Target, a bacterial phosphoesterase: MRLGLISDIHCNLGALEIALDQMSGRVDEILCAGDAIFQFRFSNEVVAKLREVGARMVLGNHEDIVLSRHGERVRAHPQTDPELLRWLAQQPRRIDTVIEGKRLTMFHATPEEPRCDYVYAGSARMQEFGELGADYVIYGHTHQELVQRVNGTLVVNPGSTGQPRNPGNGFRVSYAILDTQSGEVSVERFDDPTRPRQAVGGSR

Starting binder, a 116-residue nanobody: QLQLVESGGGLVQAGGSLRLSCTASGSTDEMGWFRQGPGKEREFVAVIDVISGWTYYVDSVKGRFTISRDNAKNTLYLQMNSLKSEDTAVYYCAANSESDLHFIYWGKGTRVTVSS

Folding the sequences together gives this model.
Amino acid sequence: MRLGLISDIHCNLGALEIALDQMSGRVDEILCAGDAIFQFRFSNEVVAKLREVGARMVLGNHEDIVLSRHGERVRAHPQTDPELLRWLAQQPRRIDTVIEGKRLTMFHATPEEPRCDYVYAGSARMQEFGELGADYVIYGHTHQELVQRVNGTLVVNPGSTGQPRNPGNGFRVSYAILDTQSGEVSVERFDDPTRPRQAVGGSR
Amino acid sequence: QLQLVESGGGLVQAGGSLRLSCTASGSTDEMGWFRQGPGKEREFVAVIDVISGWTYYVDSVKGRFTISRDNAKNTLYLQMNSLKSEDTAVYYCAANSESDLHFIYWGKGTRVTVSS
């Protein structure tokens, strides 16, 4: 099965739509590792798009803030669609599933508390990902692409599909495609359509 | 506790410009601007990610407002151009602390009045 992996969209509908268009016909399911919105704004457009394409998603820390007592103004905003808010509020914090005999676990930042740590390739908490008994671990939060084997587990972060933070890829947005049978992962990158890249001047 | 202090509000004619500032007392992950107009709820205006410089704006201010940050001064800016009467509001700085990403800190606000 080919899985389209997205994360950390942060209300960037333009980037999400390009990613989904590029994945069209190349994936069987879409998984979103959270932070579809951000703590200061509920995006009807992004949430509606994820529901429309049947994406399976987990809640990230920005969704947690919006759904907490600190998110009341975002939830009560007259433009916030109550049906889309209800749909978002029903999403889990973690998905554990079996796909053609392969165990897959997805969460936003970490499998256990504290749930907001940034886990990079060299982070001590990366070991926890390898100890879950999963064939694949999918996560987000860092906005940096990662494909790394940890104690027999393939750990995949698709990077940010909407709010790039990786200088190594020129601050481009990304998604990934995982083939669950072979364990092959491709990471795809493109320019954020809402932020033109700074032009390189003609002087040298 | 993170402290946020806004400045730069005032009276300006429609079509004019103002620059708001917000100084934070500590490290932040994301910073943003909200506003509350007369008789209205507080609404989102713009946000910046401190690490990458990624920005996002509400549609009504796109192309007119620019959010930016001076990392050395730990100061957030909002350059507001082509001001309209509907931009009249109290503008609030908002941020989360790097040490407490689940909590939003607010400044006391700075008033902007756009005369027609």

The site is built from loops and neighboring helices. The target offers aromatic surfaces at Phe38, Phe40 and Tyr118, polar groups at His70 and Gln163, and positive charges at Arg41, Arg73, Arg165 and Arg195. At the start, binder Phe34, Phe44 and Val47 lie against the two phenylalanines, and binder Asp49 pairs with target Arg165.

Numbering runs sequentially along each chain and follows no antibody scheme. Every structure and effect described here rests on computation rather than measurement.

## Candidate 1: Ser52→Ile

The predicted effect of Ser52→Ile on affinity is strongly detrimental. Binder Ser52 hydrogen-bonds to the backbone of target Pro164 and touches target Phe171. With isoleucine, the binder cannot be placed reliably, so there are no new contacts to explain the loss. The starting design remains the running best.

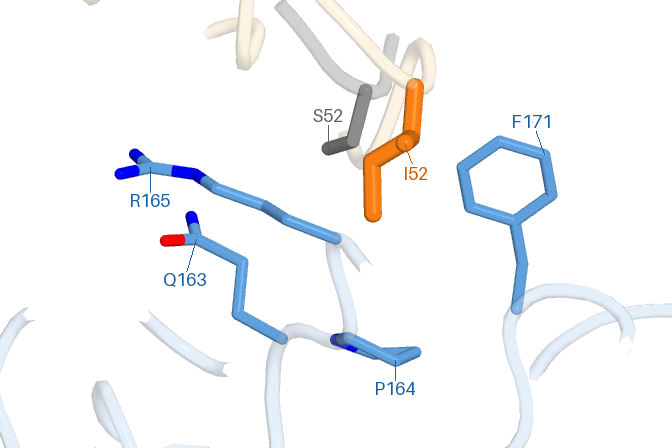
Ser52→Ile beside target Pro164 and Phe171, with the old side chain gray, the new one orange and target residues blue. Throughout, dashed lines are the polar contacts of just the one model drawn; the text goes by what most predictions agree on, which may be fewer bonds.

## Candidate 2: His102→Leu

For His102→Leu, the computed call on binding is favorable. Histidine rests on target Cys116, whereas leucine meets target Ile65 and His70 in a shifted pose. The nonpolar packing may outweigh the hydrogen bonds lost by binder Glu30, Ser52 and Trp54. This candidate becomes the running best.

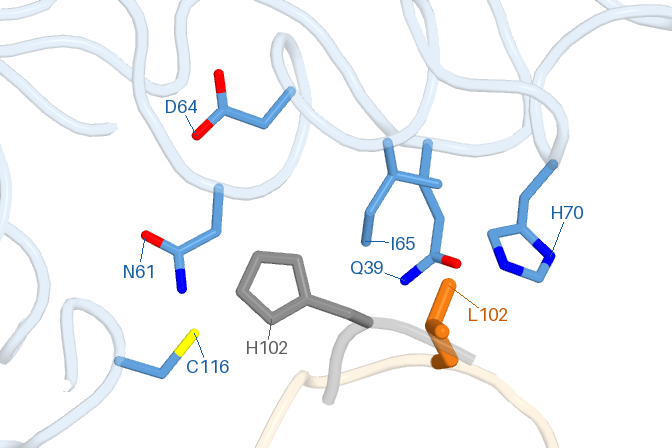
His102→Leu with target Ile65, His70 and Cys116.

## Candidate 3: Leu102→Pro

With Leu102→Pro, predicted affinity is diminished versus the running best. Proline keeps the contact with target Ile65 but loses target His70, and the binder moves. Its short, rigid ring probably limits reach and constrains the loop. Leucine stays.

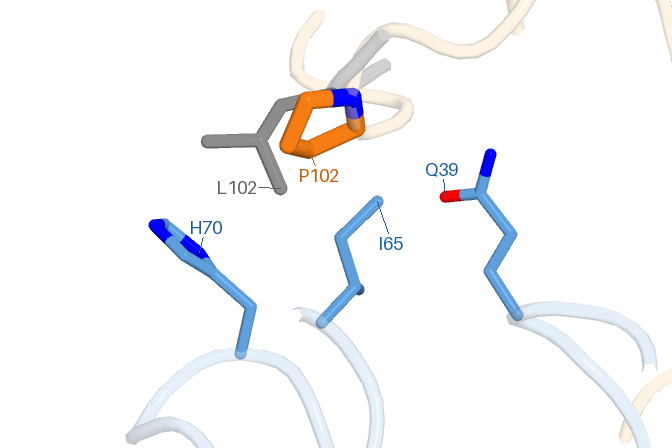
Leu102→Pro with target Gln39, Ile65 and His70.

## Candidate 4: Phe103→Asn

Phe103→Asn improves modelled target engagement relative to the running best. Phenylalanine lies on target Gln39 and Phe40, while asparagine sits against target His70 and hydrogen-bonds to it. A polar side chain plausibly suits that histidine, although the pose also shifts: binder Glu30, for example, trades a salt bridge with target Arg165 for a hydrogen bond to target Gln163. The replacement is carried forward.

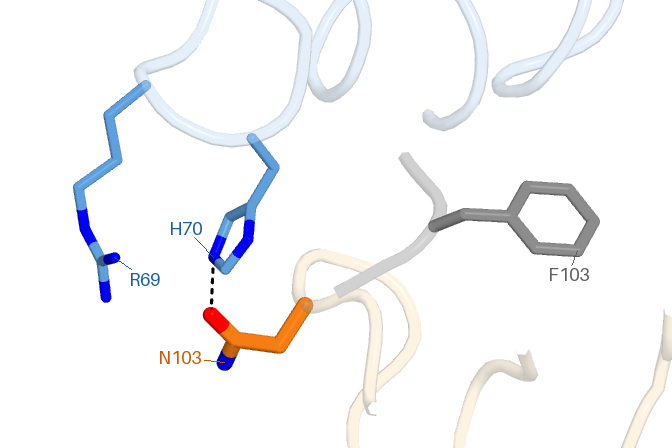
Phe103→Asn near target Arg69 and His70, with the old binder laid onto the new pose.

## Candidate 5: Glu30→Tyr

For the Glu30→Tyr variant, the predicted strength of binding grows greatly. Glutamate touches target Phe38 and hydrogen-bonds to target Gln163. Tyrosine keeps both interactions, adds packing against target His62 and Gln163, and hydrogen-bonds to target Arg165. Its ring likely fills this partly aromatic patch better while still offering a polar tip. Binder Asp29 also gains a salt bridge to target Arg165. Tyr30 joins the running best.

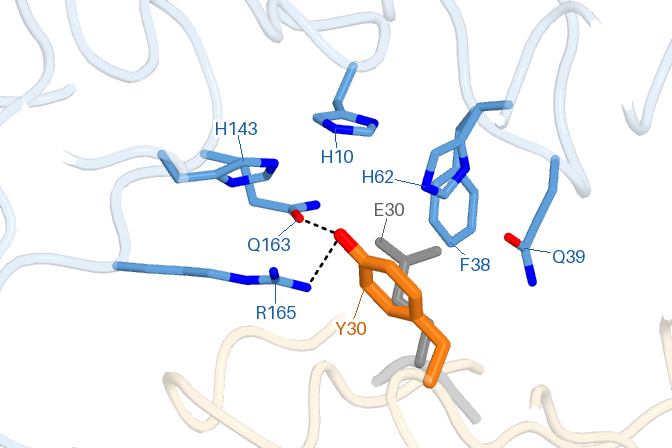
Glu30→Tyr among target Phe38, His62, Gln163 and Arg165.

## Candidate 6: Tyr56→Glu

No appreciable effect on affinity is expected from Tyr56→Glu. Tyrosine leans on target Arg41 and hydrogen-bonds to it, and glutamate forms a salt bridge with the same residue. Charge pairing seems to compensate for the missing ring. The running best keeps tyrosine.

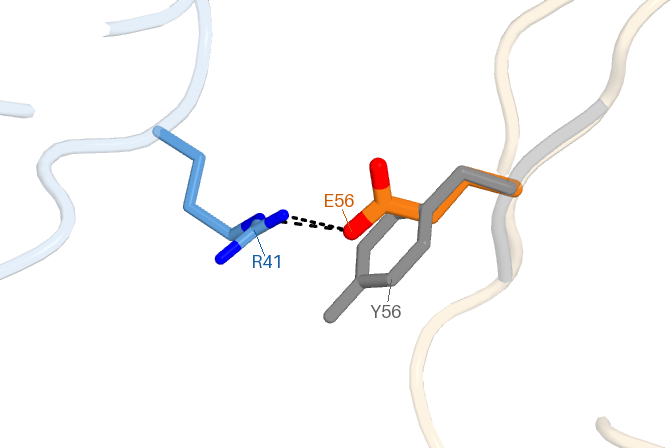
Tyr56→Glu beside target Arg41.

## Candidate 7: Tyr56→Asp

The computed call on binding for Tyr56→Asp is neutral. The shorter acid gives up tyrosine's contacts with target Arg41 and pairs with target Arg195 instead. With two arginines in reach, this position apparently has several comparable options. Tyrosine again stays.

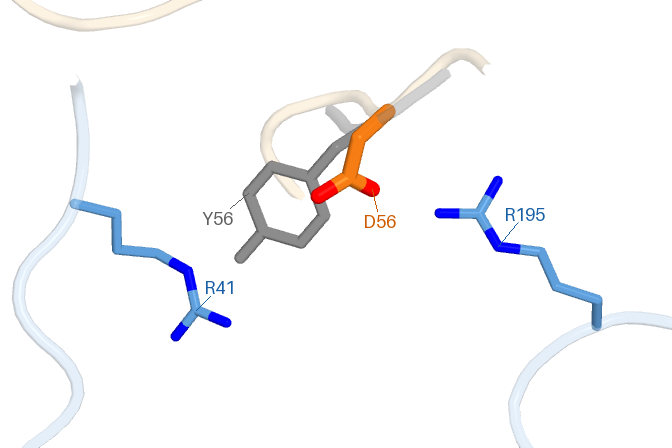
Tyr56→Asp with target Arg41 and Arg195.

## Candidate 8: Asn96→Asp

With Asn96→Asp, predicted affinity is roughly retained. Asparagine hydrogen-bonds to target Gln39, which aspartate only grazes, and binder Asp29 loses its salt bridge to target Arg165. Neither interaction appears essential. The running best is unchanged.

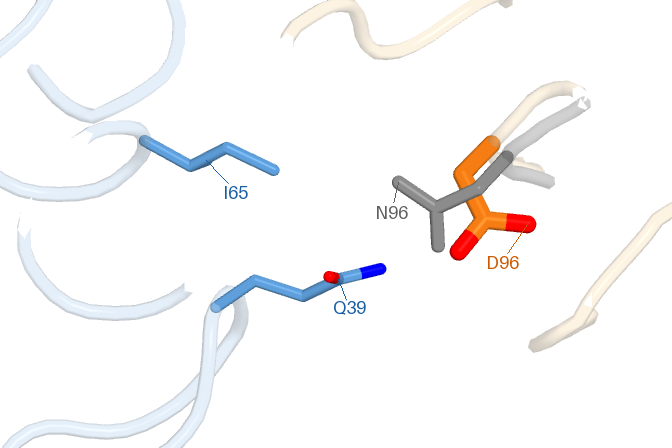
Asn96→Asp near target Gln39 and Ile65.

## Candidate 9: Gly53→Gln

Gly53→Gln reduces modelled engagement relative to the running best. Glycine has no consistent target contact, and glutamine merely brushes target Arg195, while binder Phe34 loses touch with target Arg73. These contacts explain little, though the loop may need glycine's backbone freedom. Glycine is kept.

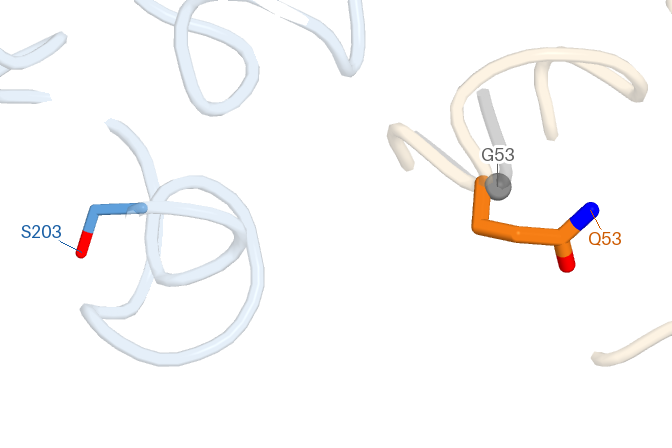
Gly53→Gln with target Ser203.

## Candidate 10: Trp54→Lys

For the Trp54→Lys variant, expected binding strength shrinks. Tryptophan lies against target Gln163 and Arg195. Lysine instead forms a salt bridge with target Asp192 and hydrogen bonds to target Thr194 and the Gly162 backbone. These links may not repay the loss of a broad ring, since polar groups must shed water to pair. Tryptophan stays.

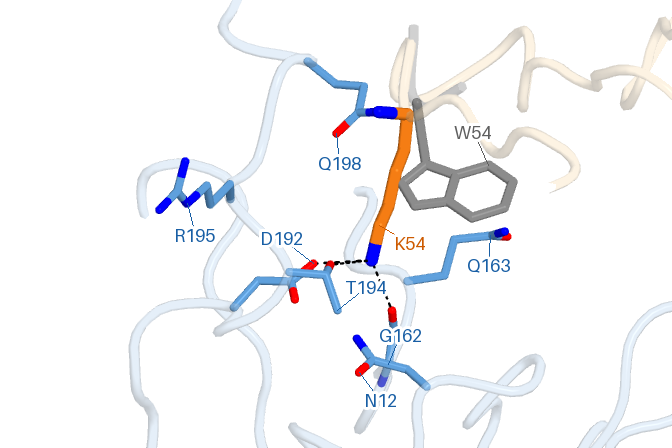
Trp54→Lys among target Gly162, Gln163, Asp192, Thr194 and Arg195.

## Candidate 11: Ser52→Trp

Little effect on affinity is expected from Ser52→Trp. Serine now touches target Arg165. Tryptophan extends that contact to target Pro167 and Phe171, but binder Asp29, Tyr30 and Ile51 each lose an interaction, perhaps cancelling the gain. Bulk alone therefore seems not to explain the isoleucine result, which may reflect branching near the backbone or the earlier sequence context. Serine remains.

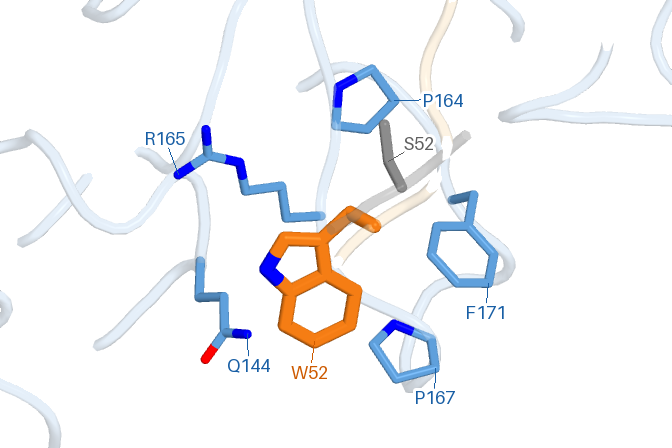
Ser52→Trp with target Arg165, Pro167 and Phe171.

## Candidate 12: Asn96→His

For Asn96→His, the computed call on binding is strongly unfavorable. Histidine touches target Gln39 without asparagine's hydrogen bond. The pose changes, separating binder Val47 from target Phe40 and binder Phe34 from target Arg73. Because aspartate loses the same hydrogen bond harmlessly, the ring's bulk is the likelier cause. Asparagine is kept.

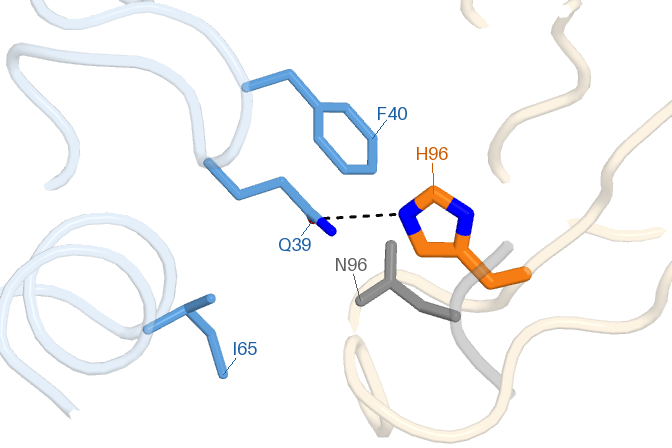
Asn96→His near target Gln39, Phe40 and Ile65.

## Candidate 13: Asn103→Arg

With Asn103→Arg, predicted affinity stays near that of the running best. Arginine still lies against target His70 but drops the hydrogen bond. That bond alone is thus unlikely to explain asparagine's advantage over phenylalanine, and a polar residue beside the histidine may suffice. Asparagine remains.

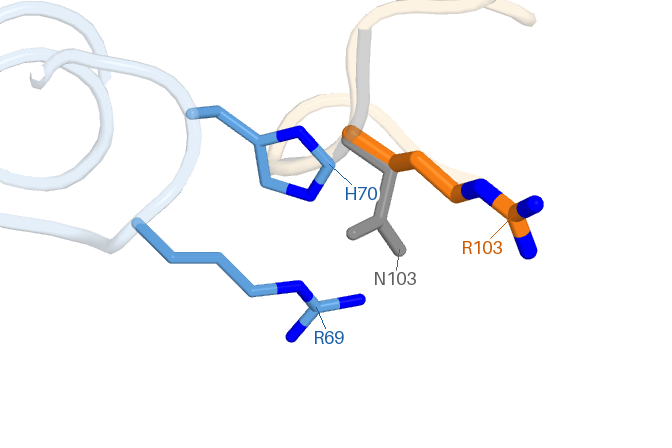
Asn103→Arg beside target Arg69 and His70.

## Candidate 14: Ile104→Thr

Ile104→Thr sharply reduces modelled engagement. Isoleucine nestles among target Gln39, Phe40, Ile65 and His70, whereas threonine holds no lasting contact and the binder repositions. The smaller, more polar side chain probably cannot anchor this largely nonpolar patch. The shift also brings binder Glu98 near the like-charged target Asp35. Isoleucine stays.

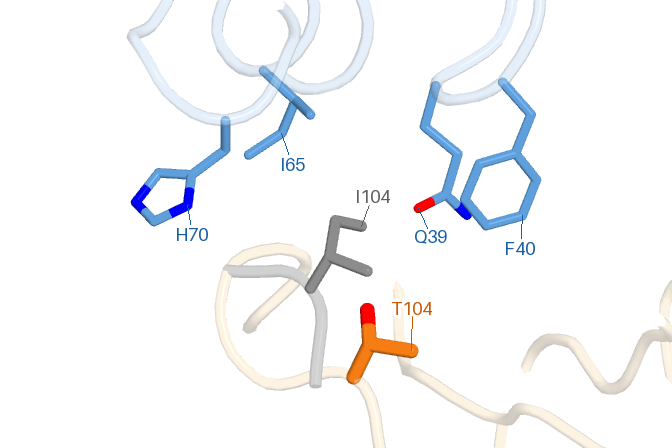
Ile104→Thr among target Gln39, Phe40, Ile65 and His70.

## Candidate 15: Asp49→His

For the Asp49→His variant, predicted binding strength shrinks. A salt bridge with target Arg165 gives way to packing against target Gln163 and Arg165. In the altered pose, binder Asp29 loses its links to target Tyr118 and Arg165, and binder Tyr30 leaves target His62. The acid likely helps hold this region in register, and it is kept.

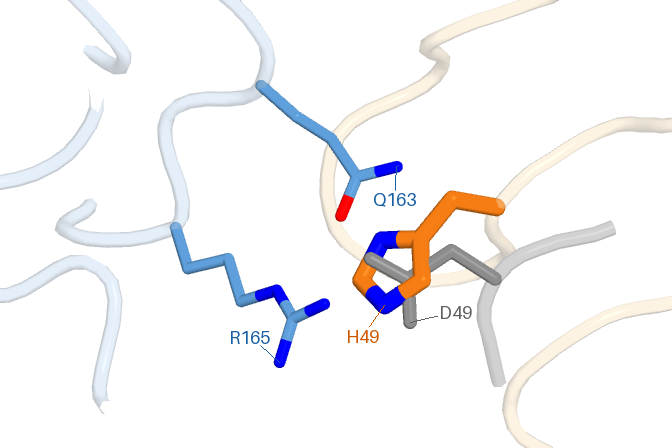
Asp49→His with target Gln163 and Arg165.

## Candidate 16: Ile104→Leu

No real effect on affinity is expected from Ile104→Leu. Leucine keeps target Phe40 and His70 but not Gln39 or Ile65, while binder Leu102 gains contact with target Asp64. Set beside threonine, this suggests that nonpolar bulk matters more than exact shape. The running best is unchanged.

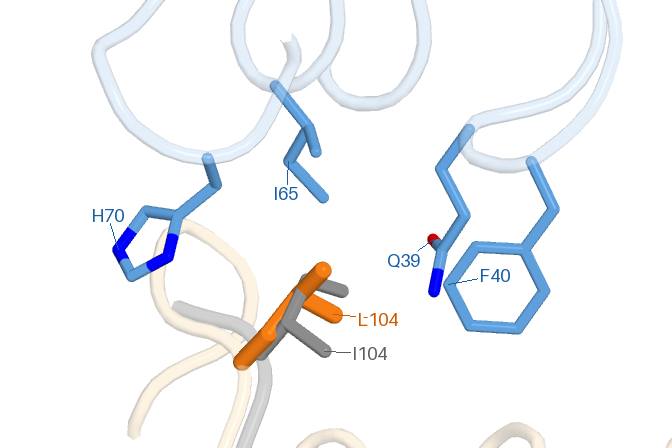
Ile104→Leu among target Gln39, Phe40, Ile65 and His70.

## The overall best and its interface

The overall best carries Glu30→Tyr + His102→Leu + Phe103→Asn. Its interface is modelled with confidence, and it is predicted to bind far better than the start.

Final sequence: QLQLVESGGGLVQAGGSLRLSCTASGSTDYMGWFRQGPGKEREFVAVIDVISGWTYYVDSVKGRFTISRDNAKNTLYLQMNSLKSEDTAVYYCAANSESDLLNIYWGKGTRVTVSS

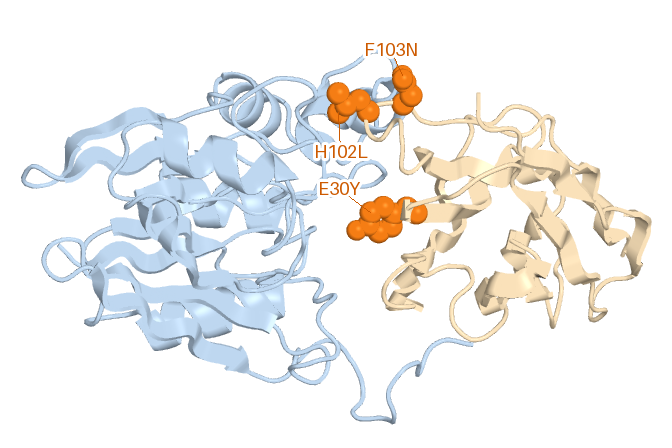
The whole complex, with the target pale blue, the binder pale orange and binder Tyr30, Leu102 and Asn103 as orange spheres.

The predictions favor a binder that grips two regions. Around target Phe38, Gln163 and Arg165, they favor a hydrogen-bonding aromatic at binder position 30, an acid at 49 and a broad ring at 54. Around target Phe40, Ile65 and His70, they favor isoleucine or leucine at binder position 104 and a polar residue at 103. Leucine is preferred at binder position 102, where it ends up against target Asn61 and Cys116. Binder Phe34, Phe44 and Val47 also cover target Phe40, though no candidate varies them.

There is latitude at binder position 56, which accepts tyrosine or either acid, and at 52, which accepts serine or tryptophan. The predictions weigh most heavily against threonine at 104, histidine at 96 and, in the starting context, isoleucine at 52. They also disfavor proline at 102, glutamine at 53, histidine at 49 and lysine at 54, even where those replacements bring new contacts.